The surface this antibody covers on the putative monooxygenase ydhR is made mostly of two helical stretches and the loops beside them. It mixes aromatic and aliphatic side chains with charged ones and exposed backbone.

Target sequence: MPVLLQVDFKSEGPFGQEMSEAYADLAKSINGEPGFLWKIWTENEETQEAGGIYLFDTRQHAEDYLTMHTARLESFGITGIRGRIFDVNGPLTEMTSGPVK

Starting antibody Fv: VH: QVQLVQSGAEVKKPGSSVKVSCKASGGTFSIGFFSWVRQAPGQGLEYLGYIRPRDGDTRYNQKFKGRVTITADKSTSTAYMELSSLRSEDTAVYYCARLILDMNTFSLIDYWGQGTMVTVSS VL: DVVMTQSPLSLPVTLGQPASISCRSSQSLDERVARETLYWFQQRPGQSPRRLIYKASTLDSGVPDRFSGSGSGTDFTLKISRVEAEDVGVYYCMQLDKGLMTFGQGTKLEIK

Structure prediction before any mutation:
Amino acid sequence: MPVLLQVDFKSEGPFGQEMSEAYADLAKSINGEPGFLWKIWTENEETQEAGGIYLFDTRQHAEDYLTMHTARLESFGITGIRGRIFDVNGPLTEMTSGPVK
Amino acid sequence: QVQLVQSGAEVKKPGSSVKVSCKASGGTFSIGFFSWVRQAPGQGLEYLGYIRPRDGDTRYNQKFKGRVTITADKSTSTAYMELSSLRSEDTAVYYCARLILDMNTFSLIDYWGQGTMVTVSS
Amino acid sequence: DVVMTQSPLSLPVTLGQPASISCRSSQSLDERVARETLYWFQQRPGQSPRRLIYKASTLDSGVPDRFSGSGSGTDFTLKISRVEAEDVGVYYCMQLDKGLMTFGQGTKLEIK
Repeated sequence: MPVLLQVDFKSEGPFGQEMSEAYADLAKSINGEPGFLWKIWTENEETQEAGGIYLFDTRQHAEDYLTMHTARLESFGITGIRGRIFDVNGPLTEMTSGPVK
Repeated sequence: QVQLVQSGAEVKKPGSSVKVSCKASGGTFSIGFFSWVRQAPGQGLEYLGYIRPRDGDTRYNQKFKGRVTITADKSTSTAYMELSSLRSEDTAVYYCARLILDMNTFSLIDYWGQGTMVTVSS
Repeated sequence: DVVMTQSPLSLPVTLGQPASISCRSSQSLDERVARETLYWFQQRPGQSPRRLIYKASTLDSGVPDRFSGSGSGTDFTLKISRVEAEDVGVYYCMQLDKGLMTFGQGTKLEIK
């Protein structure tokens, strides 16, 4: 049963096109994380926040990634880190054309 | 490129205060951390704390028991470190360092000022 | 507070011989995070510190390949395969702790 991970944190940027260019290597590396299915990259320049919405194949893989990524962000002095794991309601998500795999 | 220029050497008496400046040029001042590190003669590097200019967040080495204050002035692109109640053991070279996190690789880019000698003697 | 412990603190070495410096962190981190936050600095006499190695094992630009870094968990090592006269100085390990630079005590390398 896939699970959804939401992460956001305070970010100095870059945002927009500059973010897309600057983070290409990180984006490629995330494809190698255990159980990773996809990520929607999120940003809000007005509130100075960045993060993502991730789909993982299992809760354990999502928890492992969240634990590692939170520790990493904290070590580099990132604040305002919010990480939440949710089950996906498959039928409702499919009715609204949401990605479930 | 990014450069950090610190204020000149100071000679102080015990019990007084010193405020060292660190003017940044190049890059965007509000990005990253401004950290302060000192080095007593013949001794190792010792961190004092940092400020993040974007939101004013600060964190200090507890050893200094509130004697250190780190500030930043965005309008002049300058970070400051003030150390109060000076003692002879505070005699050291004080460095500012600017740390910029590269989120793509999770590594820090560090830039160092030239150092400021502070001598505390009667 | 995180404490970084270096050994030895004084390292006299004959020119051309290897040198090894160890560093132990008091904090327990995920293996990937531990390496990503671990740095080595070189400070030559009269100069500001210079980054030598970042992410535990990656050489900074312009650093000779006789330098290497290794380690994981809480234990890290800097090695110089053949010490040259220009290597004289003090070497620091550093690990980030919530944005703070946490340095070891330093290892003074001298030519004997």

Antibody residues carry H: for the heavy chain or L: for the light chain, target residues have no prefix, and numbering runs sequentially along each chain. All structures and outcomes here are computational predictions about the interface, not measurements. Each mutant is built on the best design so far and compared with it.

Q: What does H:R52K do in CDR-H2?

A: Predicted affinity rises. Arginine hydrogen-bonds to T79 and the backbone of G77, while lysine keeps only the G77 bond. The contacts alone do not explain the gain. H:R52K is carried forward.

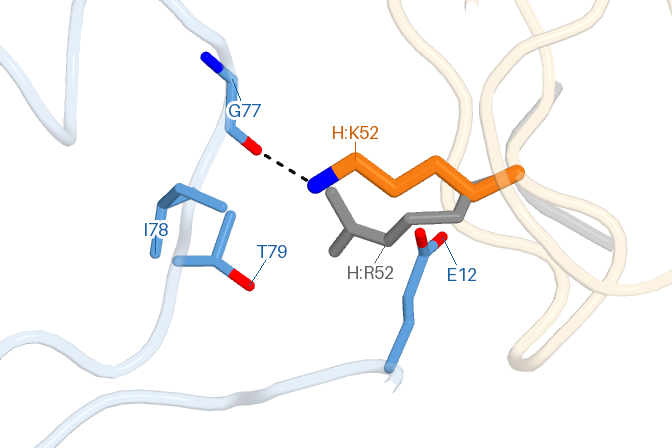
H:R52K beside E12, G77, I78 and T79, with the old side chain gray, the new one orange and target residues blue. These views use one predicted model apiece and draw its polar contacts as dashes; the text goes by what most predictions agree on, which may be fewer bonds.

Q: What about H:L101T and H:F106L in CDR-H3, with L:L29Q in CDR-L1?

A: Predicted binding is weaker. H:T101 still touches F76 but loses I78, and H:L106 keeps L26 and R72 but loses F76. L:Q29 gives up a marginal contact with S75. The smaller heavy-chain residues probably cover this hydrophobic patch less well, though the changes cannot be separated.

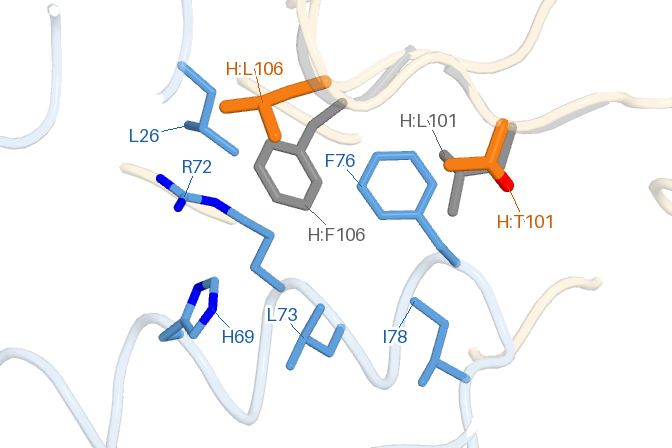
H:F106L and H:L101T with L26, R72, F76 and I78.

Q: How does H:L108V in CDR-H3 fare?

A: Predicted affinity decreases. Leucine and valine both rest against F76, so the contacts offer no clear cause. The shorter, beta-branched valine may fit the ring less snugly.

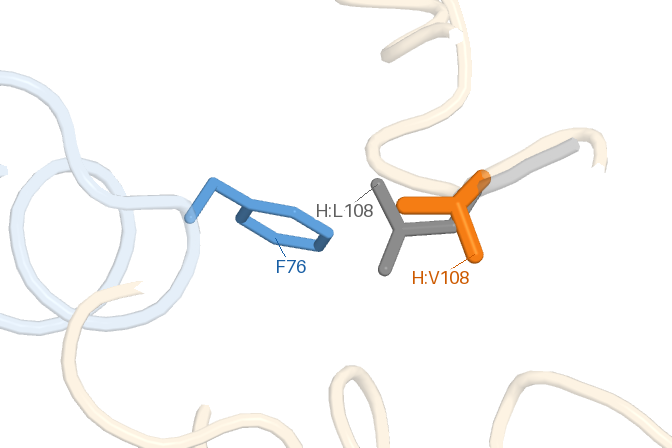
H:L108V next to F76.

Q: What happens with L:D30W and L:R32K in CDR-L1?

A: The pair is predicted to be deleterious. Tryptophan extends the aspartate's contact with M68 to D64 and T67, and lysine preserves the arginine's salt bridge to E33. However, neighbouring L:V33 loses A71, so the bulky ring may nudge the loop out of place.

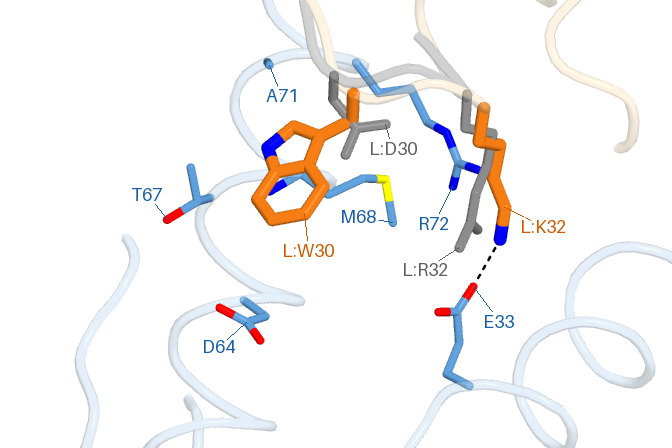
L:R32K and L:D30W among E33, D64, T67, M68 and A71.

Q: And L:R32H by itself?

A: Predicted affinity falls sharply. Arginine pairs with E33 and lies against M68, whereas the histidine mutant cannot be placed reliably on the target. Histidine is shorter and mostly uncharged, which suggests that reach and positive charge matter here, despite the like charge of nearby R72.

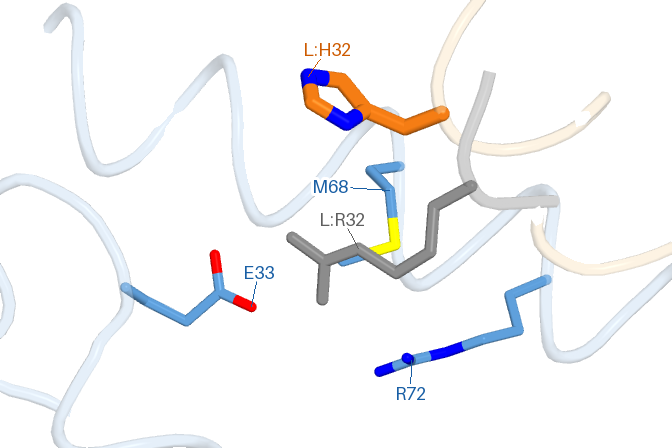
L:R32H with E33, M68 and R72.

Q: What comes of pairing H:M103Y in CDR-H3 with L:L29T?

A: Predicted affinity is lower. Methionine nestles among F9, Y23 and L73, and tyrosine trades L73 for I78. In the light chain, L:T29 no longer grazes S75 and L:D30 loses M68. A flexible side chain may suit this hydrophobic cluster better than a rigid ring with a polar tip.

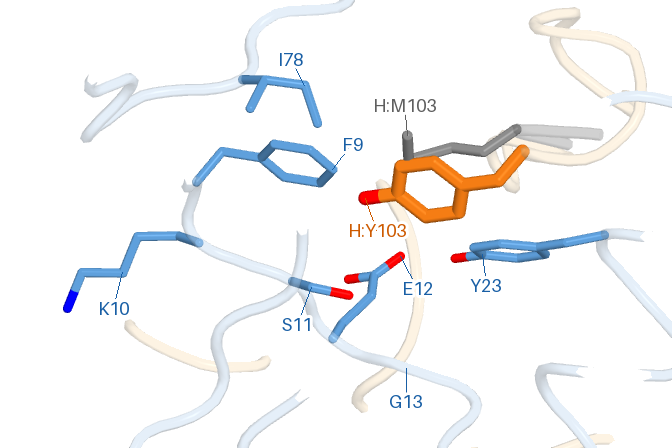
H:M103Y near F9, Y23 and I78.

Q: How do L:D30I and the CDR-L3 change L:G99S work together?

A: Predicted binding is much weaker. L:I30 touches T67 instead of M68, and L:V33 loses R72. Serine retains the glycine's backbone hydrogen bond to S75, and some packing is gained elsewhere, so the size of the drop is not evident from the contacts.

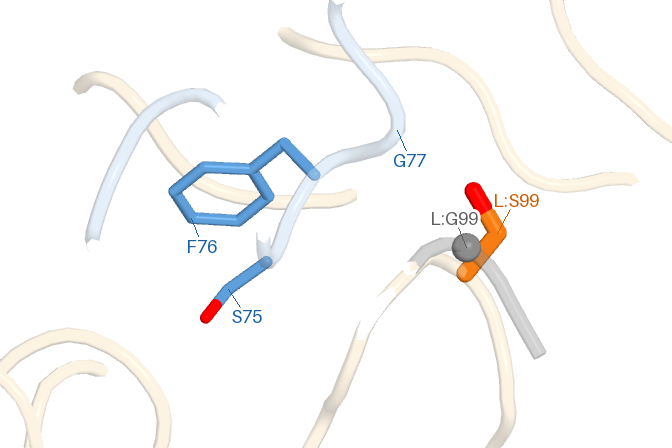
L:G99S beside S75, F76 and G77.

Q: What is the effect of H:I31R, H:D57E and L:R35K?

A: Predicted affinity increases. In CDR-H1, H:R31 settles against E12, which isoleucine only brushes. In CDR-H2, H:E57 turns a glancing contact with T79 into a hydrogen bond. Neither residue at L:35 in CDR-L1 holds a steady target contact. Longer reach, and a positive charge near E12, plausibly help, but no change is isolated. All three are carried forward.

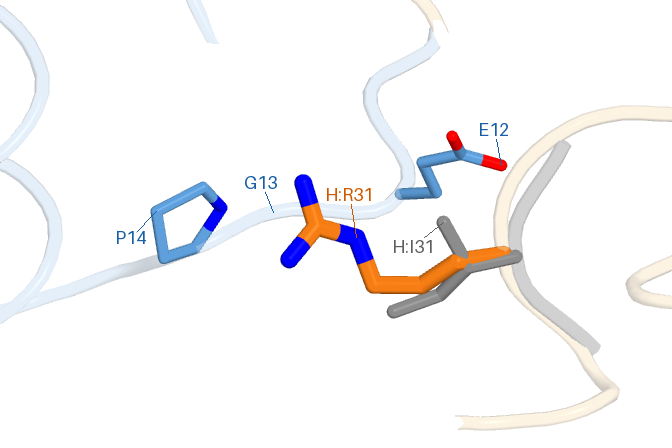
H:I31R with E12, G13 and P14.

Q: What about H:N104T in CDR-H3, with L:D30N and L:E36R in CDR-L1?

A: Predicted affinity is far lower. H:N104 hydrogen-bonds to the backbone of A22, D25 and L26 and to the D25 side chain, while threonine holds only A22. L:N30 scarcely reaches M68, and L:R36 replaces a salt bridge to R72 with a like charge. Lost hydrogen bonds and repulsion probably both contribute.

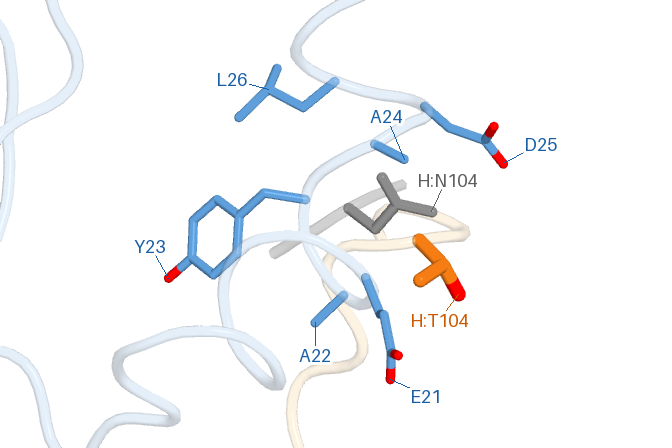
H:N104T along the target stretch from E21 to L26.

Q: What happens when H:M103Y, H:F106D and L:R32K are combined?

A: The combination is predicted to be strongly deleterious. No trustworthy bound arrangement emerges, so the new contacts are unknown. H:F106 normally sits among L26, H69, R72 and F76, and burying a small, charged aspartate there is a likely cost. The other two changes may add to it.

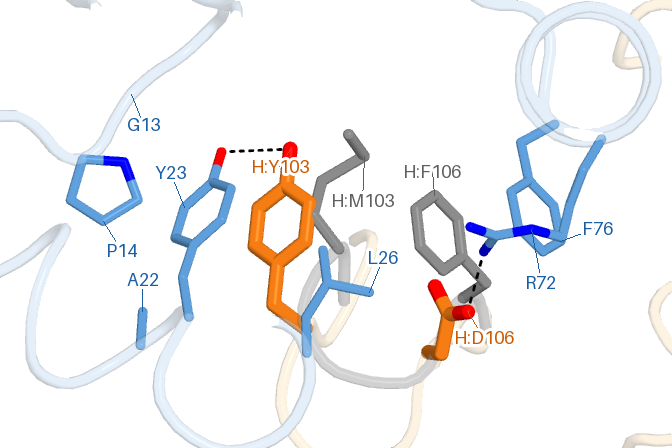
H:M103Y and H:F106D with Y23, L26, R72 and F76.

Q: How does H:G32K in CDR-H1 fare alongside H:N104R?

A: Predicted affinity falls. H:K32 loses the glycine's backbone hydrogen bond to E12. H:R104 bonds to the backbone of E21 and A22 but gives up the bonds to D25 and L26. A new salt bridge between H:D55 and K10 apparently does not make up the difference.

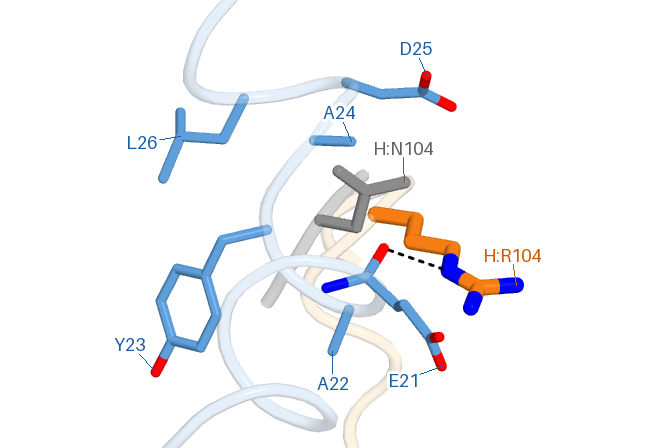
H:N104R near E21, A22, D25 and L26.

Q: What follows from H:L101K and L:G99L, together with L:Y39G in CDR-L1?

A: Predicted affinity decreases steeply. Beforehand, H:L101 lies against F76 and I78, L:Y39 just reaches F76, and L:G99 shares a backbone hydrogen bond with S75. The mutant's position on the target is too uncertain to read new contacts from. A charge on the hydrophobic patch, a cavity left by tyrosine and crowding where glycine sat could each play a part.

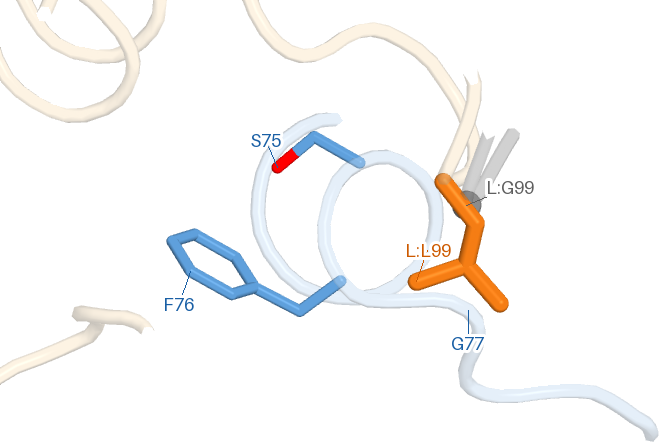
L:G99L with S75, F76 and G77.

Q: What does H:N104M do alone?

A: Predicted binding is weaker. Methionine keeps a backbone hydrogen bond and packing with A22, but the bonds to D25 and L26 disappear. Nearby, H:M103 loses F9 and H:F106 loses L26. This suggests that the asparagine's small polar amide both grips the helix and positions the rest of CDR-H3.

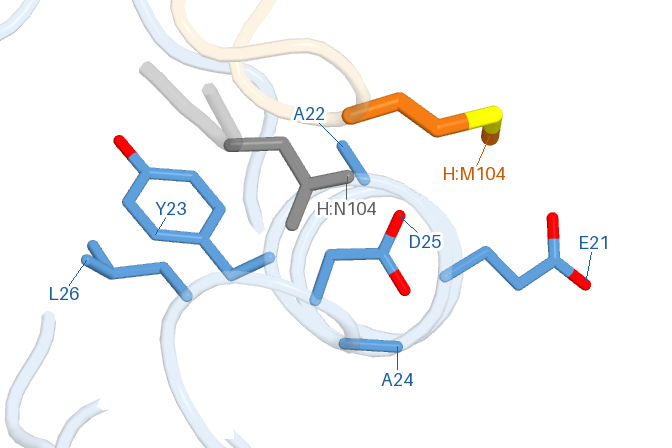
H:N104M beside A22, Y23, D25 and L26.

Q: How does H:M103Y behave when paired with L:E36Y?

A: Predicted affinity is lower for this mutant. H:Y103 stays on Y23 but loses F9. L:Y36 hydrogen-bonds to R72 and leans against it, in place of the glutamate's salt bridge to R72 and contact with F76. H:N104 also loses its bond to the D25 side chain. A neutral tyrosine may be a poorer partner for R72 than an acid is, though either change could be responsible.

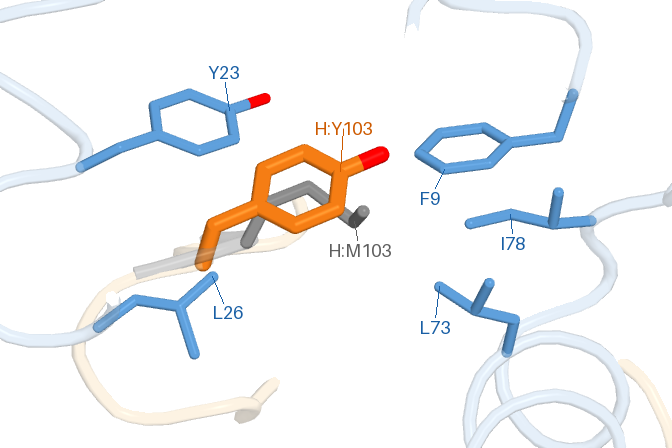
H:M103Y among F9, Y23, L26, L73 and I78.

Q: What about H:N104A, L:R32N and L:G99P?

A: Predicted binding is far weaker, and the mutant has no dependable placement on the target. Alanine lacks the amide that H:N104 offers to the helix around D25, and asparagine at L:32 cannot form the salt bridge to E33. Proline restricts the backbone where L:G99 bonds to S75. Disturbing three separate anchors at once is a plausible cause, but their shares are unknown.

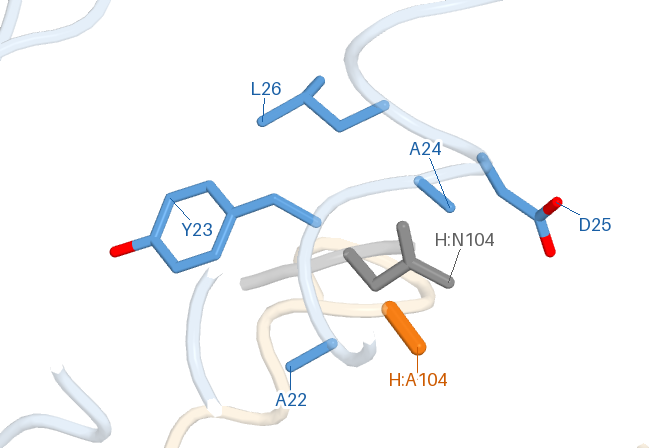
H:N104A along the target stretch from A22 to L26.

Q: What happens with H:F106W and the CDR-L1 change L:L38F?

A: Predicted affinity is higher. Tryptophan keeps the phenylalanine's contacts with L26, H69, R72 and F76, and adds L73. The larger ring probably fills the space between the two helices more completely. Neither leucine nor phenylalanine at L:38 makes lasting contact with the target, but an indirect effect cannot be ruled out. Both changes are carried forward.

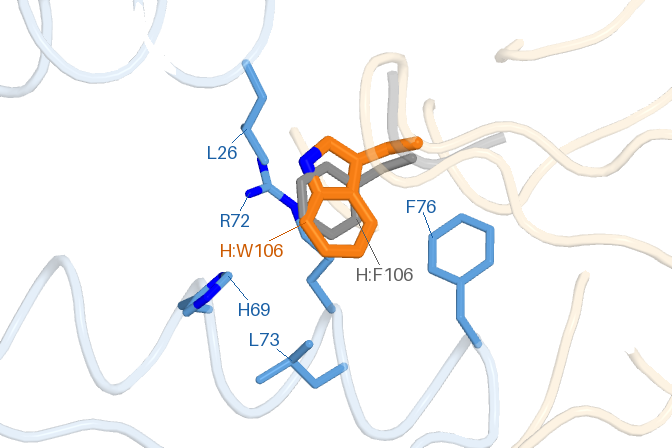
H:F106W with L26, H69, R72, L73 and F76.

Q: What does H:D55A do in CDR-H2?

A: The change is predicted to be roughly neutral. Aspartate only skims K10, and alanine has no persistent contact. Meanwhile, H:R54 gains a hydrogen bond to the backbone of E12, and H:R31 loses its packing there. The aspartate appears to contribute little, or these small shifts may cancel. The best design so far keeps H:D55.

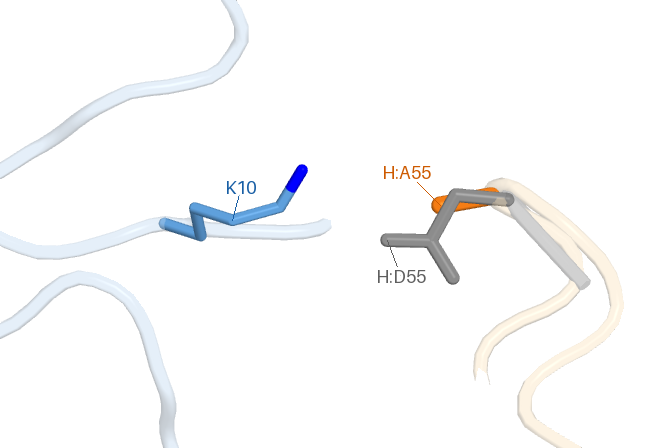
H:D55A near K10.

Q: How do L:D30N and L:R32I fare with L:D97E in CDR-L3?

A: Predicted affinity falls a long way. L:I32 still rests on M68 but has no salt bridge to E33, and L:N30 leaves M68 for a faint contact with A71. L:E97, like the aspartate before it, only brushes S75. In the heavy chain, H:E57 lets go of T79 and H:N104 loses its bond to the D25 side chain. The missing charge pair is a likely contributor, in line with the L:R32H result.

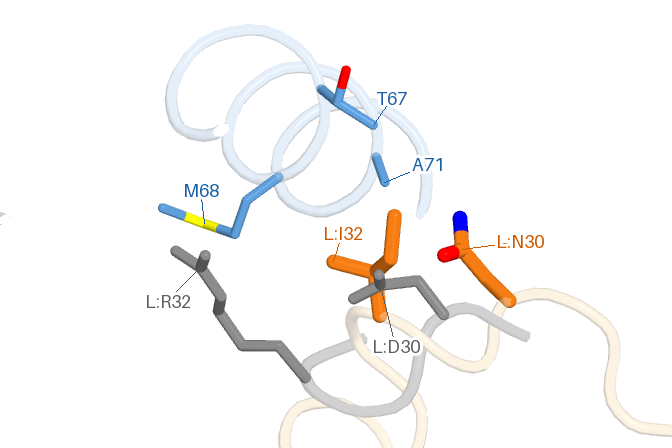
L:R32I and L:D30N near T67, M68 and A71, with the old binder laid onto the new pose.

The best design overall carries H:I31R, H:R52K, H:D57E, H:F106W, L:R35K and L:L38F. Its predicted binding is much stronger than that of the starting antibody, and its interface is modelled with confidence.

Final antibody Fv: VH: QVQLVQSGAEVKKPGSSVKVSCKASGGTFSRGFFSWVRQAPGQGLEYLGYIKPRDGETRYNQKFKGRVTITADKSTSTAYMELSSLRSEDTAVYYCARLILDMNTWSLIDYWGQGTMVTVSS VL: DVVMTQSPLSLPVTLGQPASISCRSSQSLDERVAKETFYWFQQRPGQSPRRLIYKASTLDSGVPDRFSGSGSGTDFTLKISRVEAEDVGVYYCMQLDKGLMTFGQGTKLEIK

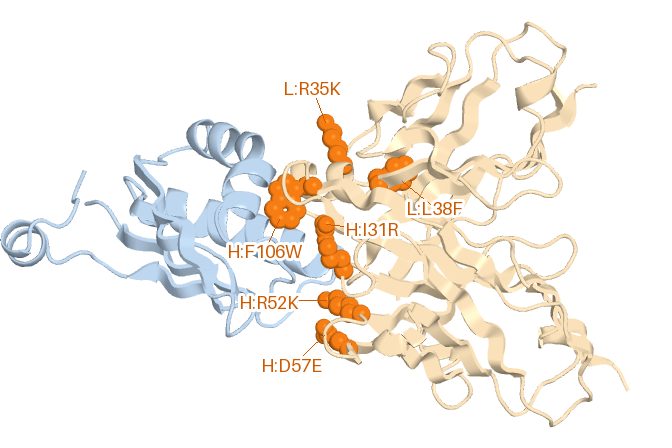
The whole final complex, with the target pale blue, the antibody pale orange and the side chains that differ from the start as orange spheres.

For this surface of ydhR, the predictions favor a well-filled hydrophobic centre around F76. That means a large aromatic at H:106, with tryptophan reaching from L26 to L73, leucines at H:101 and H:108, and a flexible methionine at H:103 against F9 and Y23. Mutants with smaller or charged residues at H:101 or H:106, valine at H:108 or tyrosine at H:103 all have lower predicted affinity, although most carry other changes too.

Around that centre, the predictions favor closely matched polar partners. Asparagine at H:104 hydrogen-bonds along the helix from A22 to L26, arginine at L:32 pairs with E33, and glutamate at L:36 pairs with R72. Glycines at H:32 and L:99 make backbone bonds to E12 and S75, and aspartate at L:30 sits against M68. At the edge, long polar side chains are favored: lysine at H:52 by G77 and, tested only as part of a group, arginine at H:31 by E12 and glutamate at H:57 by T79. The predictions argue against replacing H:N104, removing or reversing either CDR-L1 salt bridge, and adding side chains at the two glycines.